The target is N-(5'-phosphoribosyl)anthranilate isomerase from Geobacter metallireducens.

Target sequence: MVRVKICGITSLEDALMAVEAGADALGFVFHEDSPRHVPPEQATGIIAGLPPFVQTVGLFVNRPIAYVNETAARCRIDLVQLHGDEPPEFCAAVERRVIKAFRVQDITSLDPIKHYRVAAHLLDAYSPKAYGGTGLTFNWDIAAAAKEFGPVILAGGLTPDNIREAVEAVNPYAVDVSGGVESAPGRKDAAKVREFIRRAKA

Starting antibody Fv, numbered sequentially along each chain: VH: QVQLQESGPGLVKPSETLSLTCTVSGFSLSTSELHWVRQAPGKGLEWLGVIYNAKRKFYNTPFTSRLTISVDTSKNQFSLKLSSVTAADTAVYYCARLGRANDIHWGQGTLVTVSS VL: EIVLTQSPDFQSVTPKEKVTITCRASQSVDWAVHWYQQKPDQSPKLLIKHADRLESGIPSRFSGSGSGTDFTLTINSLEAEDAATYYCQQYFDYPQTFGQGTKLEIK

Co-folded model of the target and the binder:
Amino acid sequence: MVRVKICGITSLEDALMAVEAGADALGFVFHEDSPRHVPPEQATGIIAGLPPFVQTVGLFVNRPIAYVNETAARCRIDLVQLHGDEPPEFCAAVERRVIKAFRVQDITSLDPIKHYRVAAHLLDAYSPKAYGGTGLTFNWDIAAAAKEFGPVILAGGLTPDNIREAVEAVNPYAVDVSGGVESAPGRKDAAKVREFIRRAKA
Amino acid sequence: QVQLQESGPGLVKPSETLSLTCTVSGFSLSTSELHWVRQAPGKGLEWLGVIYNAKRKFYNTPFTSRLTISVDTSKNQFSLKLSSVTAADTAVYYCARLGRANDIHWGQGTLVTVSS
Amino acid sequence: EIVLTQSPDFQSVTPKEKVTITCRASQSVDWAVHWYQQKPDQSPKLLIKHADRLESGIPSRFSGSGSGTDFTLTINSLEAEDAATYYCQQYFDYPQTFGQGTKLEIK
Repeated sequence: MVRVKICGITSLEDALMAVEAGADALGFVFHEDSPRHVPPEQATGIIAGLPPFVQTVGLFVNRPIAYVNETAARCRIDLVQLHGDEPPEFCAAVERRVIKAFRVQDITSLDPIKHYRVAAHLLDAYSPKAYGGTGLTFNWDIAAAAKEFGPVILAGGLTPDNIREAVEAVNPYAVDVSGGVESAPGRKDAAKVREFIRRAKA
Repeated sequence: QVQLQESGPGLVKPSETLSLTCTVSGFSLSTSELHWVRQAPGKGLEWLGVIYNAKRKFYNTPFTSRLTISVDTSKNQFSLKLSSVTAADTAVYYCARLGRANDIHWGQGTLVTVSS
Repeated sequence: EIVLTQSPDFQSVTPKEKVTITCRASQSVDWAVHWYQQKPDQSPKLLIKHADRLESGIPSRFSGSGSGTDFTLTINSLEAEDAATYYCQQYFDYPQTFGQGTKLEIK
């Protein structure tokens, strides 16, 4: 049974809806340039309102280690997702379990993964190049190969329409979705979230 | 015990390159944030830049064209080079380390005077 | 870049008095401020981390408070050895900048 992370949570309403729909993890973006950014004080309030069996994931991009650790502690974040160019030794300095993200462009994108000792590898299979559907499918095959190095979380460009194909192609530990289940940046569409989770876990 | 010690010439001529070395012991260079900070006589602390894991560097904006920070793990050293110096670069230069436990250690500082 | 402005620049103080030093950031830095003490001819010494957490081995007369843009270092009962220059530093983002410093002298 694949697990599902709903990322880009900015309100308690969206958080509770996602949990009710069957989300296993919720993501909170602490990168101010993101349209899905949530202030840490607001994330703290949302997390305090959650039931106990959902995982909380704080996402950071190339921030000082002291800020990452202090923010995770104050917000009571369960896991830290590092989505920048953070090296393996930075991951070892984080005081929470770590998910390290890697952008998939070709098979050599997997070369750095073996140097990381983290809880899971998140593979962002979204390609900004105009590959169409074949480009996304190609990157899914690369993400599947990454399972040799530990648990894989598949991300990038996932939607209710493509999630069944993605899960069948990759068979990951988990899938991660943000924009593909939104009505607007940082606001989730309940119908899309429910359909996404239903089809991911089918 | 964690120790950091700055070394280098105390006098540098204008337009030349200031070059300093921080020799370290008691910690791994690859797991630390390694900083250079300076203090002009009678002035405050000025952050110059950082290197993490020999790969991640960030320099303070006024110094991006003149500053180089590097690490030599085989010698337990990290270094600062500041090109095209003027009298305004006269300062005490400190190296500093932020460790895994958010502990901060400073070197003793070394005065560099830029003068003809 | 995030600018930190301290107040006052200088203060002459009497032992056992309460001293307050402020640091204002040009944008919110959440809690990401450290406070340092520097005595003449010495390296800076960490006093307060994360705005309000006293560093191990620092006397309890020191305390820190604030979040967002406004931060305060307090010395509740000044001792003669507290004569020094005090700096705030933000670690919210790069470059990690310092305030200009506040010099305390004993009357």

All structures and outcomes described here are computed predictions that have not been verified by measurement.

Is the VH Y52I variant an improvement for binding over the starting design, our initial reference?

Prediction: Yes, an improvement is expected. VH Y52, in CDR-H2, lies against target helix residues E89 and F90. The smaller isoleucine only grazes F90, while VH K55 gains a salt bridge with target E89. Removing the ring may let the loop settle so that these charges pair. This variant becomes the reference, the best design so far, on which further mutations are made.

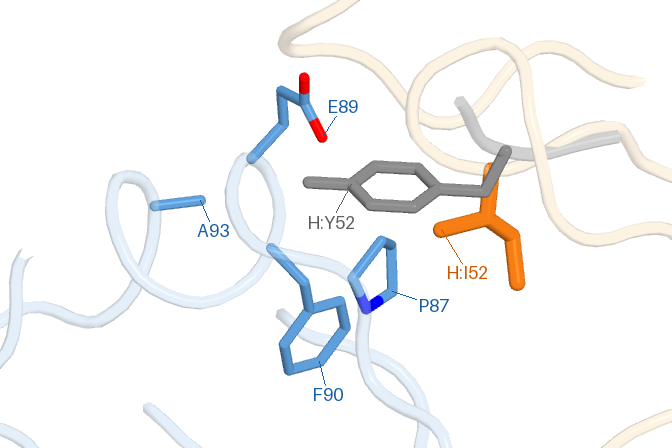
VH Y52I beside target P87, E89, F90 and A93, with the old side chain gray, the new one orange and target residues blue. Only one of the repeated predictions is pictured each time, with dashes for its possible hydrogen bonds; the description keeps to bonds found in a majority of the models.

Compared with the reference, does VH E33P/VH G99R/VL Y91F have improved binding?

Prediction: No, modelled binding declines sharply. In the reference, VH E33 hydrogen-bonds to the backbone of target I65, VH G99 skims target I65 and A66, and VL Y91 rests on target A66 and Y67. The variant cannot be placed reliably. Proline cannot supply that hydrogen bond and arginine may crowd the helix, but no single mutation can be blamed.

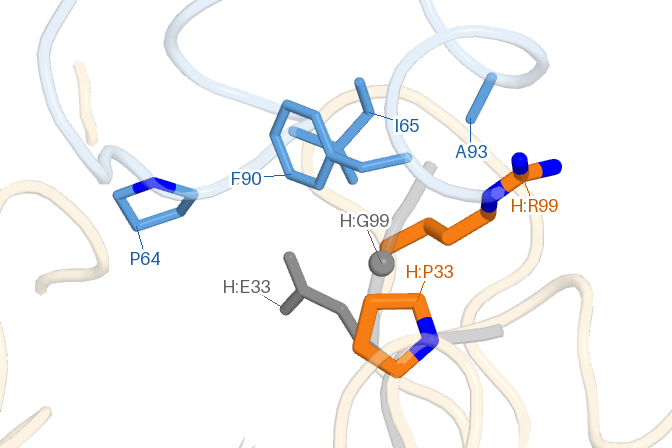
VH E33P/G99R overlaid on the reference pose, near target P64, I65, F90 and A93.

How is the thermodynamic favourability of binding affected by VH N53Y/VH R100I/VL W31Q?

Prediction: It is computed to drop steeply. The pose shifts, taking VH position 53 from target P87, E89 and F90 to D85, E86 and P87, and VH position 100 from target A93 to E89 and F90. VL Q31 keeps none of the tryptophan's packing against target P40, E70, T71 and R74. VH E33 and K55 also lose their polar contacts, and the new packing apparently cannot compensate.

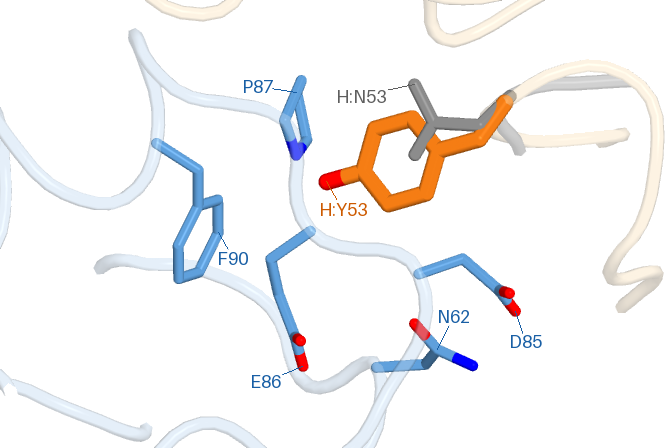
VH N53Y with the reference overlaid on the new pose, near target D85, E86, P87 and F90.

What effect does VH N53L/VH K55Y/VL Y91E have on how well the binder recognises the target?

Prediction: Recognition is expected to suffer badly, and no dependable pose emerges. The mutations replace VH N53, which hydrogen-bonds to the backbone of target F90, remove the charge paired with target E89, and put a carboxylate where a ring meets target A66 and Y67. Any of these could contribute.

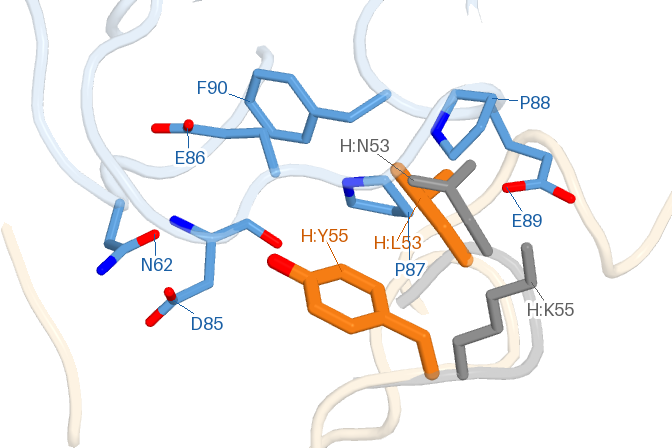
VH N53L/K55Y with target N62 and the stretch from D85 to F90.

If you try VL W31F, what outcome for binding would you anticipate?

Prediction: A decline in modelled binding. In CDR-L1, phenylalanine keeps the tryptophan's contacts with target P40, E70, T71 and R74 and adds Y67, so local packing does not explain the result. Elsewhere, VL F92 loses its backbone hydrogen bond to target R63, while VH N53 gains a bond to the backbone of target E89. That exchange may be unfavourable here.

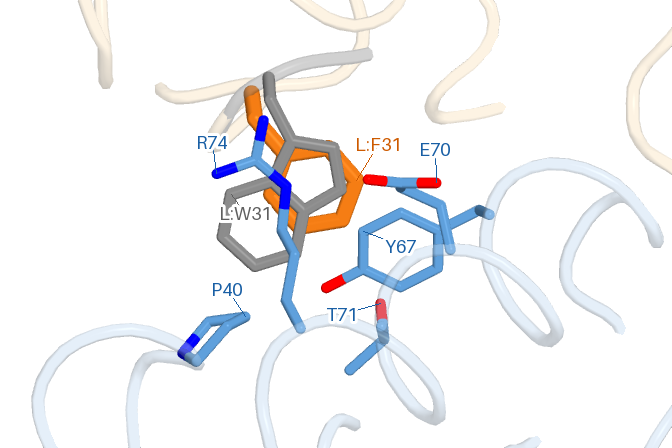
VL W31F among target P40, Y67, E70, T71 and R74.

Is the VL Y94Q variant an improvement over the reference for binding?

Prediction: No, it is predicted to be a large step backward. VL Y94, in CDR-L3, sits against target loop residue P64, and with glutamine the binder has no reliable placement. Aromatic faces stack well on proline rings, a fit that a flexible amide probably cannot reproduce.

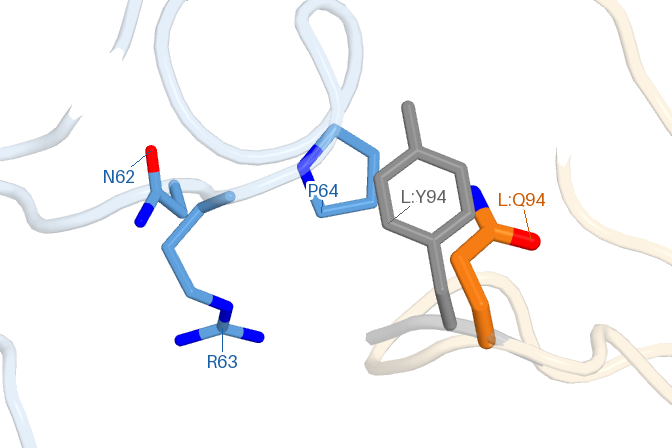
VL Y94Q beside target N62, R63 and P64.

Compared with the reference, does VH R100S/VL D30K/VL Y94R bind better?

Prediction: No, computed binding is far weaker, and the pose is uncertain. In the reference, VH R100 contacts target A93, VL Y94 covers target P64, and VL D30 touches target P40 and hydrogen-bonds to Y67. Losing the VL Y94 ring is again a plausible cause, though the charge reversal at VL position 30 may matter too.

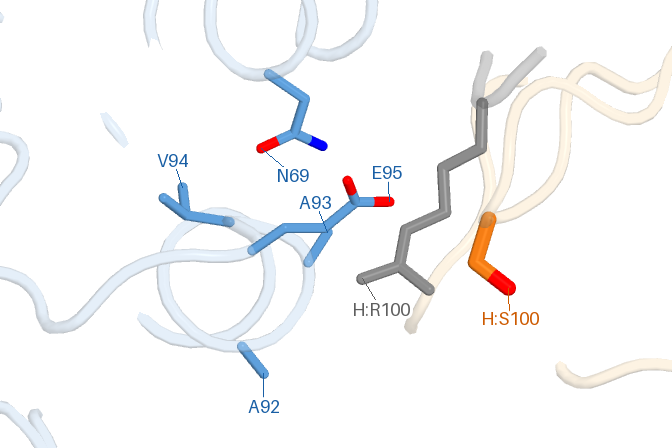
VH R100S overlaid on the reference pose, near target N69, A93 and E95.

How does VL Y91M affect the thermodynamic favourability of binding?

Prediction: It is expected to fall greatly. VL Y91, in CDR-L3, leans on target helix residues A66 and Y67, whereas the methionine variant finds no convincing pose. Hydrophobicity alone seems insufficient, so the tyrosine's rigid shape or its hydroxyl may be needed.

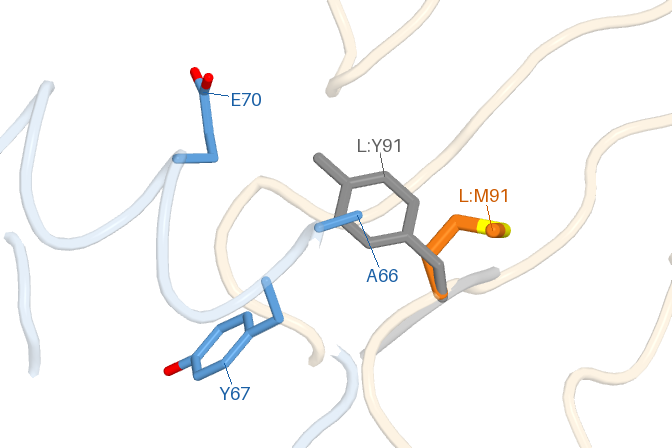
VL Y91M beside target A66, Y67 and E70.

What does VH R100G do to recognition of the target?

Prediction: Modelled recognition improves. The CDR-H3 arginine lies against target A93, whereas glycine only brushes target A66, and VH R56 loses a hydrogen bond to target N62. These contacts do not explain the gain, although glycine may allow a more comfortable loop shape. The reference now carries VH Y52I/R100G.

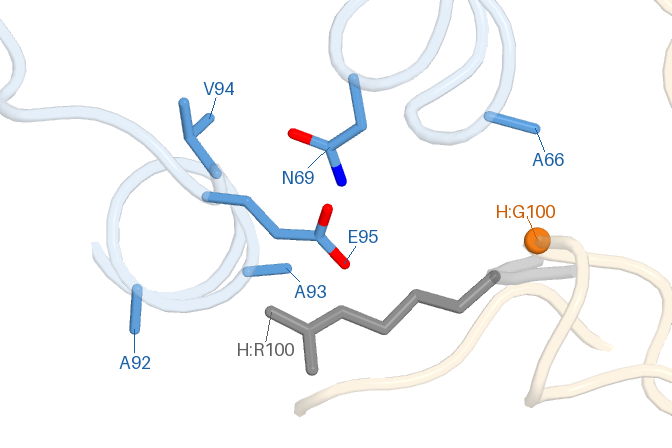
VH R100G near target A66, N69, A93 and E95.

What outcome for binding would you anticipate from VH S30K?

Prediction: Essentially no change is expected. Serine and lysine alike only graze target E89 from CDR-H1, and the added charge forms no salt bridge. VH R56 regains its hydrogen bond to target N62 without evident benefit. The position seems peripheral, and the reference keeps serine.

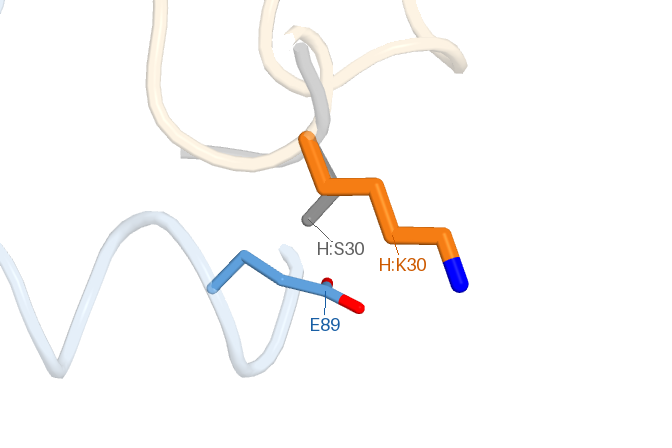
VH S30K beside target E89.

Is the VH G99F/VL W31V/VL F92N variant an improvement over the reference?

Prediction: No, computed binding takes a large step backward, with no trustworthy pose. Two rings disappear: VL W31, which spans target P40, E70, T71 and R74, and VL F92, which meets target E32, R63 and Y67. Meanwhile, VH position 99 gains bulk close to target I65 and A66. Both lost packing and crowding are plausible causes.

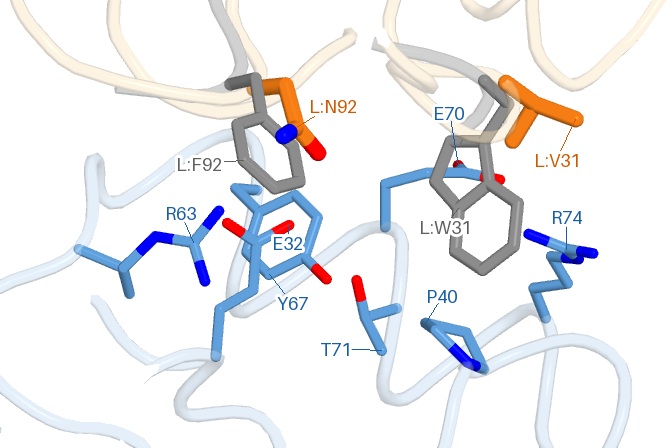
VL W31V/F92N with target E32, P40, R63, Y67 and R74.

Relative to the reference, does VL F92T/Y94P/Q96M have improved binding?

Prediction: No, predicted binding declines severely, and the complex is poorly defined. In the reference, these CDR-L3 residues face a target loop, with VL F92 against R63, VL Y94 against P64 and VL Q96 just reaching P64. Removing both rings probably strips away that support, and proline may also distort the binder's backbone.

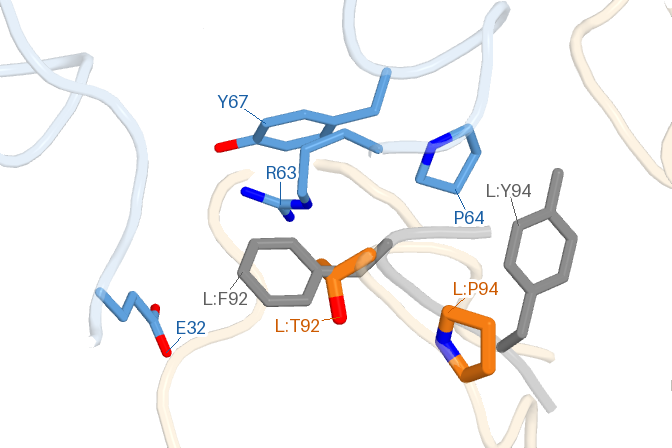
VL F92T/Y94P beside target E32, R63, P64 and Y67.

How is the favourability of binding affected by VH E33L/VH N53V/VL D30F?

Prediction: It is computed to fall sharply, leaving no credible pose. Hydrophobic side chains cannot make the hydrogen bonds from VH E33 to the target I65 backbone or from VL D30 to target Y67. Valine may also fit target P87, E89 and F90 less well than VH N53 does. The individual effects remain unresolved.

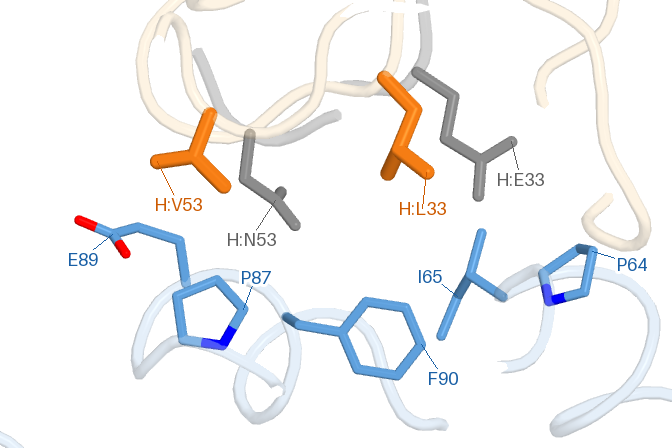
VH E33L/N53V overlaid on the reference pose, near target I65, P87, E89 and F90.

How does VH I52D affect recognition of the target?

Prediction: Modelled recognition looks essentially the same. VH I52 has no stable target contact in this reference, and aspartate only skims target F90. VH A54 takes over packing against target P87 and E89 from VH N53, which now bonds to the E89 backbone, while VH E33 loses its bond to target I65. These changes seem to balance, and the reference stands.

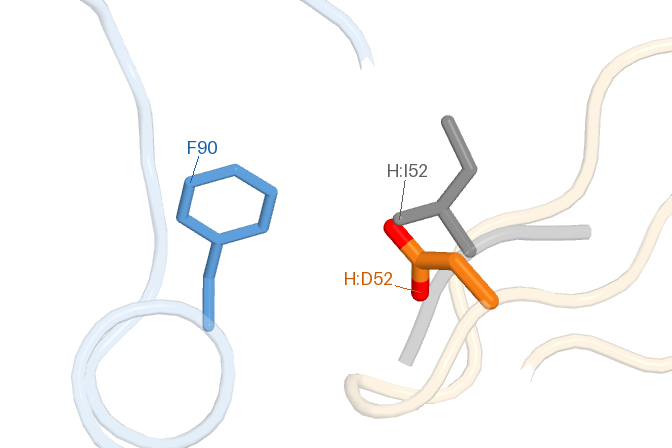
VH I52D beside target F90.

If you try VH I52D/VH G100K/VL W31F, what would you anticipate for binding?

Prediction: A large improvement is expected. The pose shifts, with VH D52 grazing target F90, VH K100 just reaching target E95, and VL F31 adding target Y67 to the tryptophan's contacts. VH N53 trades packing against target P87 and E89 for A93 and a hydrogen bond to the E89 backbone. VH A54 meets target E89, and VH E33 loses its bond to target I65.

Alone, VH I52D is neutral and VL W31F is unfavourable in an earlier reference, while VH G100K is not tested separately. The mutations may cooperate through the new pose, but none can take sole credit. All three enter the reference.

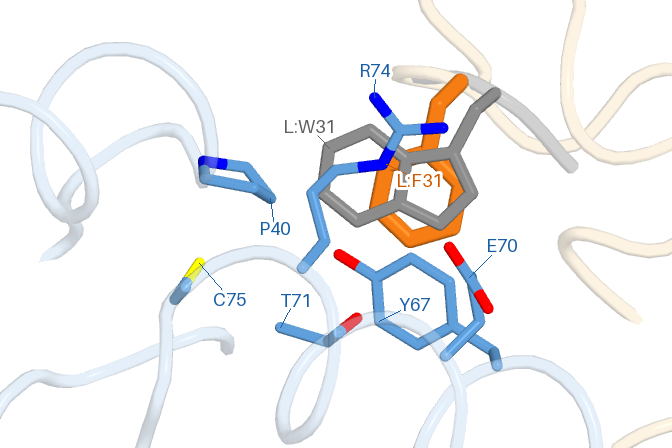
VL W31F among target P40, Y67, E70, T71, R74 and C75.

Is the VH R56Y/VL F92Y/VL D93S variant an improvement over the reference?

Prediction: No, modelled binding is much worse. VH position 56 loses contact with target P87, and VH N53 leaves target A93. VL Y92 still meets target R63 and Y67, but loses E32 and bonds to R63 through its side chain instead of its backbone. VL position 93 stays marginal, and VL Y91 gains contact with target Y67. The losses presumably outweigh the gains.

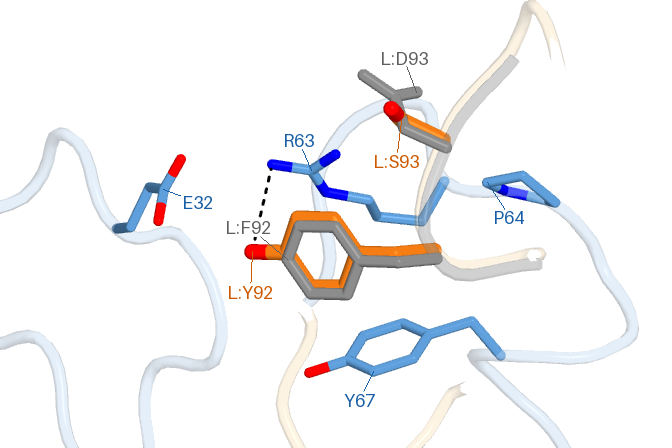
VL F92Y/D93S beside target E32, R63, P64 and Y67.

Compared with the reference, does VH K100N/VL D30L/VL F31Y have improved binding?

Prediction: No, binding is expected to decline greatly, and no reliable pose is found. Leucine removes the VL D30 hydrogen bond to target Y67, tyrosine adds a hydroxyl where VL F31 meets the target helix, and asparagine removes a positive charge near target E95. Each could contribute.

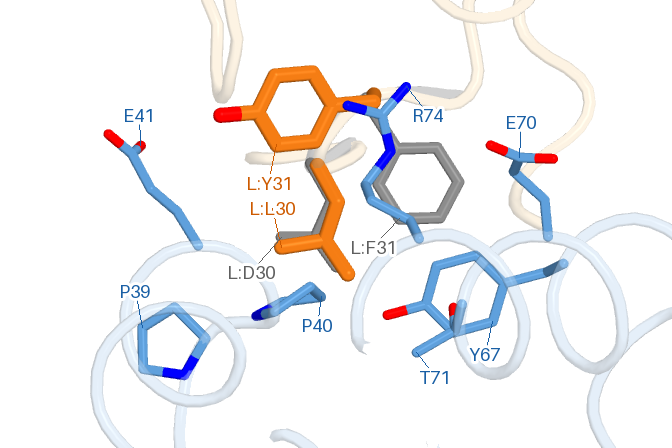
VL D30L/F31Y overlaid on the reference pose, near target P40, Y67, E70, T71 and R74.

The best design overall carries VH Y52D/VH R100K/VL W31F relative to the start and is predicted to bind far better, with a confidently modelled interface.

Its sequence: VH: QVQLQESGPGLVKPSETLSLTCTVSGFSLSTSELHWVRQAPGKGLEWLGVIDNAKRKFYNTPFTSRLTISVDTSKNQFSLKLSSVTAADTAVYYCARLGKANDIHWGQGTLVTVSS VL: EIVLTQSPDFQSVTPKEKVTITCRASQSVDFAVHWYQQKPDQSPKLLIKHADRLESGIPSRFSGSGSGTDFTLTINSLEAEDAATYYCQQYFDYPQTFGQGTKLEIK

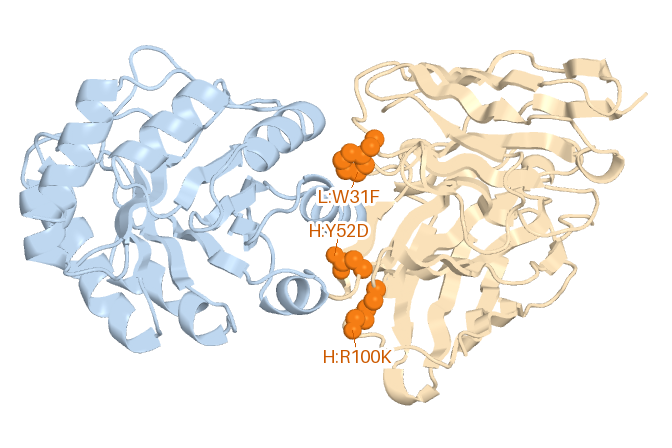
The whole final complex, with the target pale blue, the binder pale orange and side chains that differ from the start as orange spheres.

The predictions favour a binder that lays aromatic side chains along the target's R63–P64 loop and the helix that follows. The clearest cases are VL Y91 against target A66 and VL Y94 against target P64, where single non-aromatic replacements are very costly. VL F92 covers target E32, R63 and Y67, and VL position 31 spans target P40 and the helix, although phenylalanine there is favoured over tryptophan only alongside VH D52 and K100.

Polar contacts surround this core. VL D30 hydrogen-bonds to target Y67, VL H50 and R53 engage target E70, and the VH A101 backbone bonds to target E95. VH N53 and N102 reach the target backbone at E89 and A66, respectively, while VH E33 rests against target I65.

VH positions 30, 52 and 100 appear to offer the most room for change. The predictions argue against removing the VL rings and, on the weaker evidence of combined mutations, against adding bulk at VH G99 or making VH E33, VH N53 and VL D30 hydrophobic.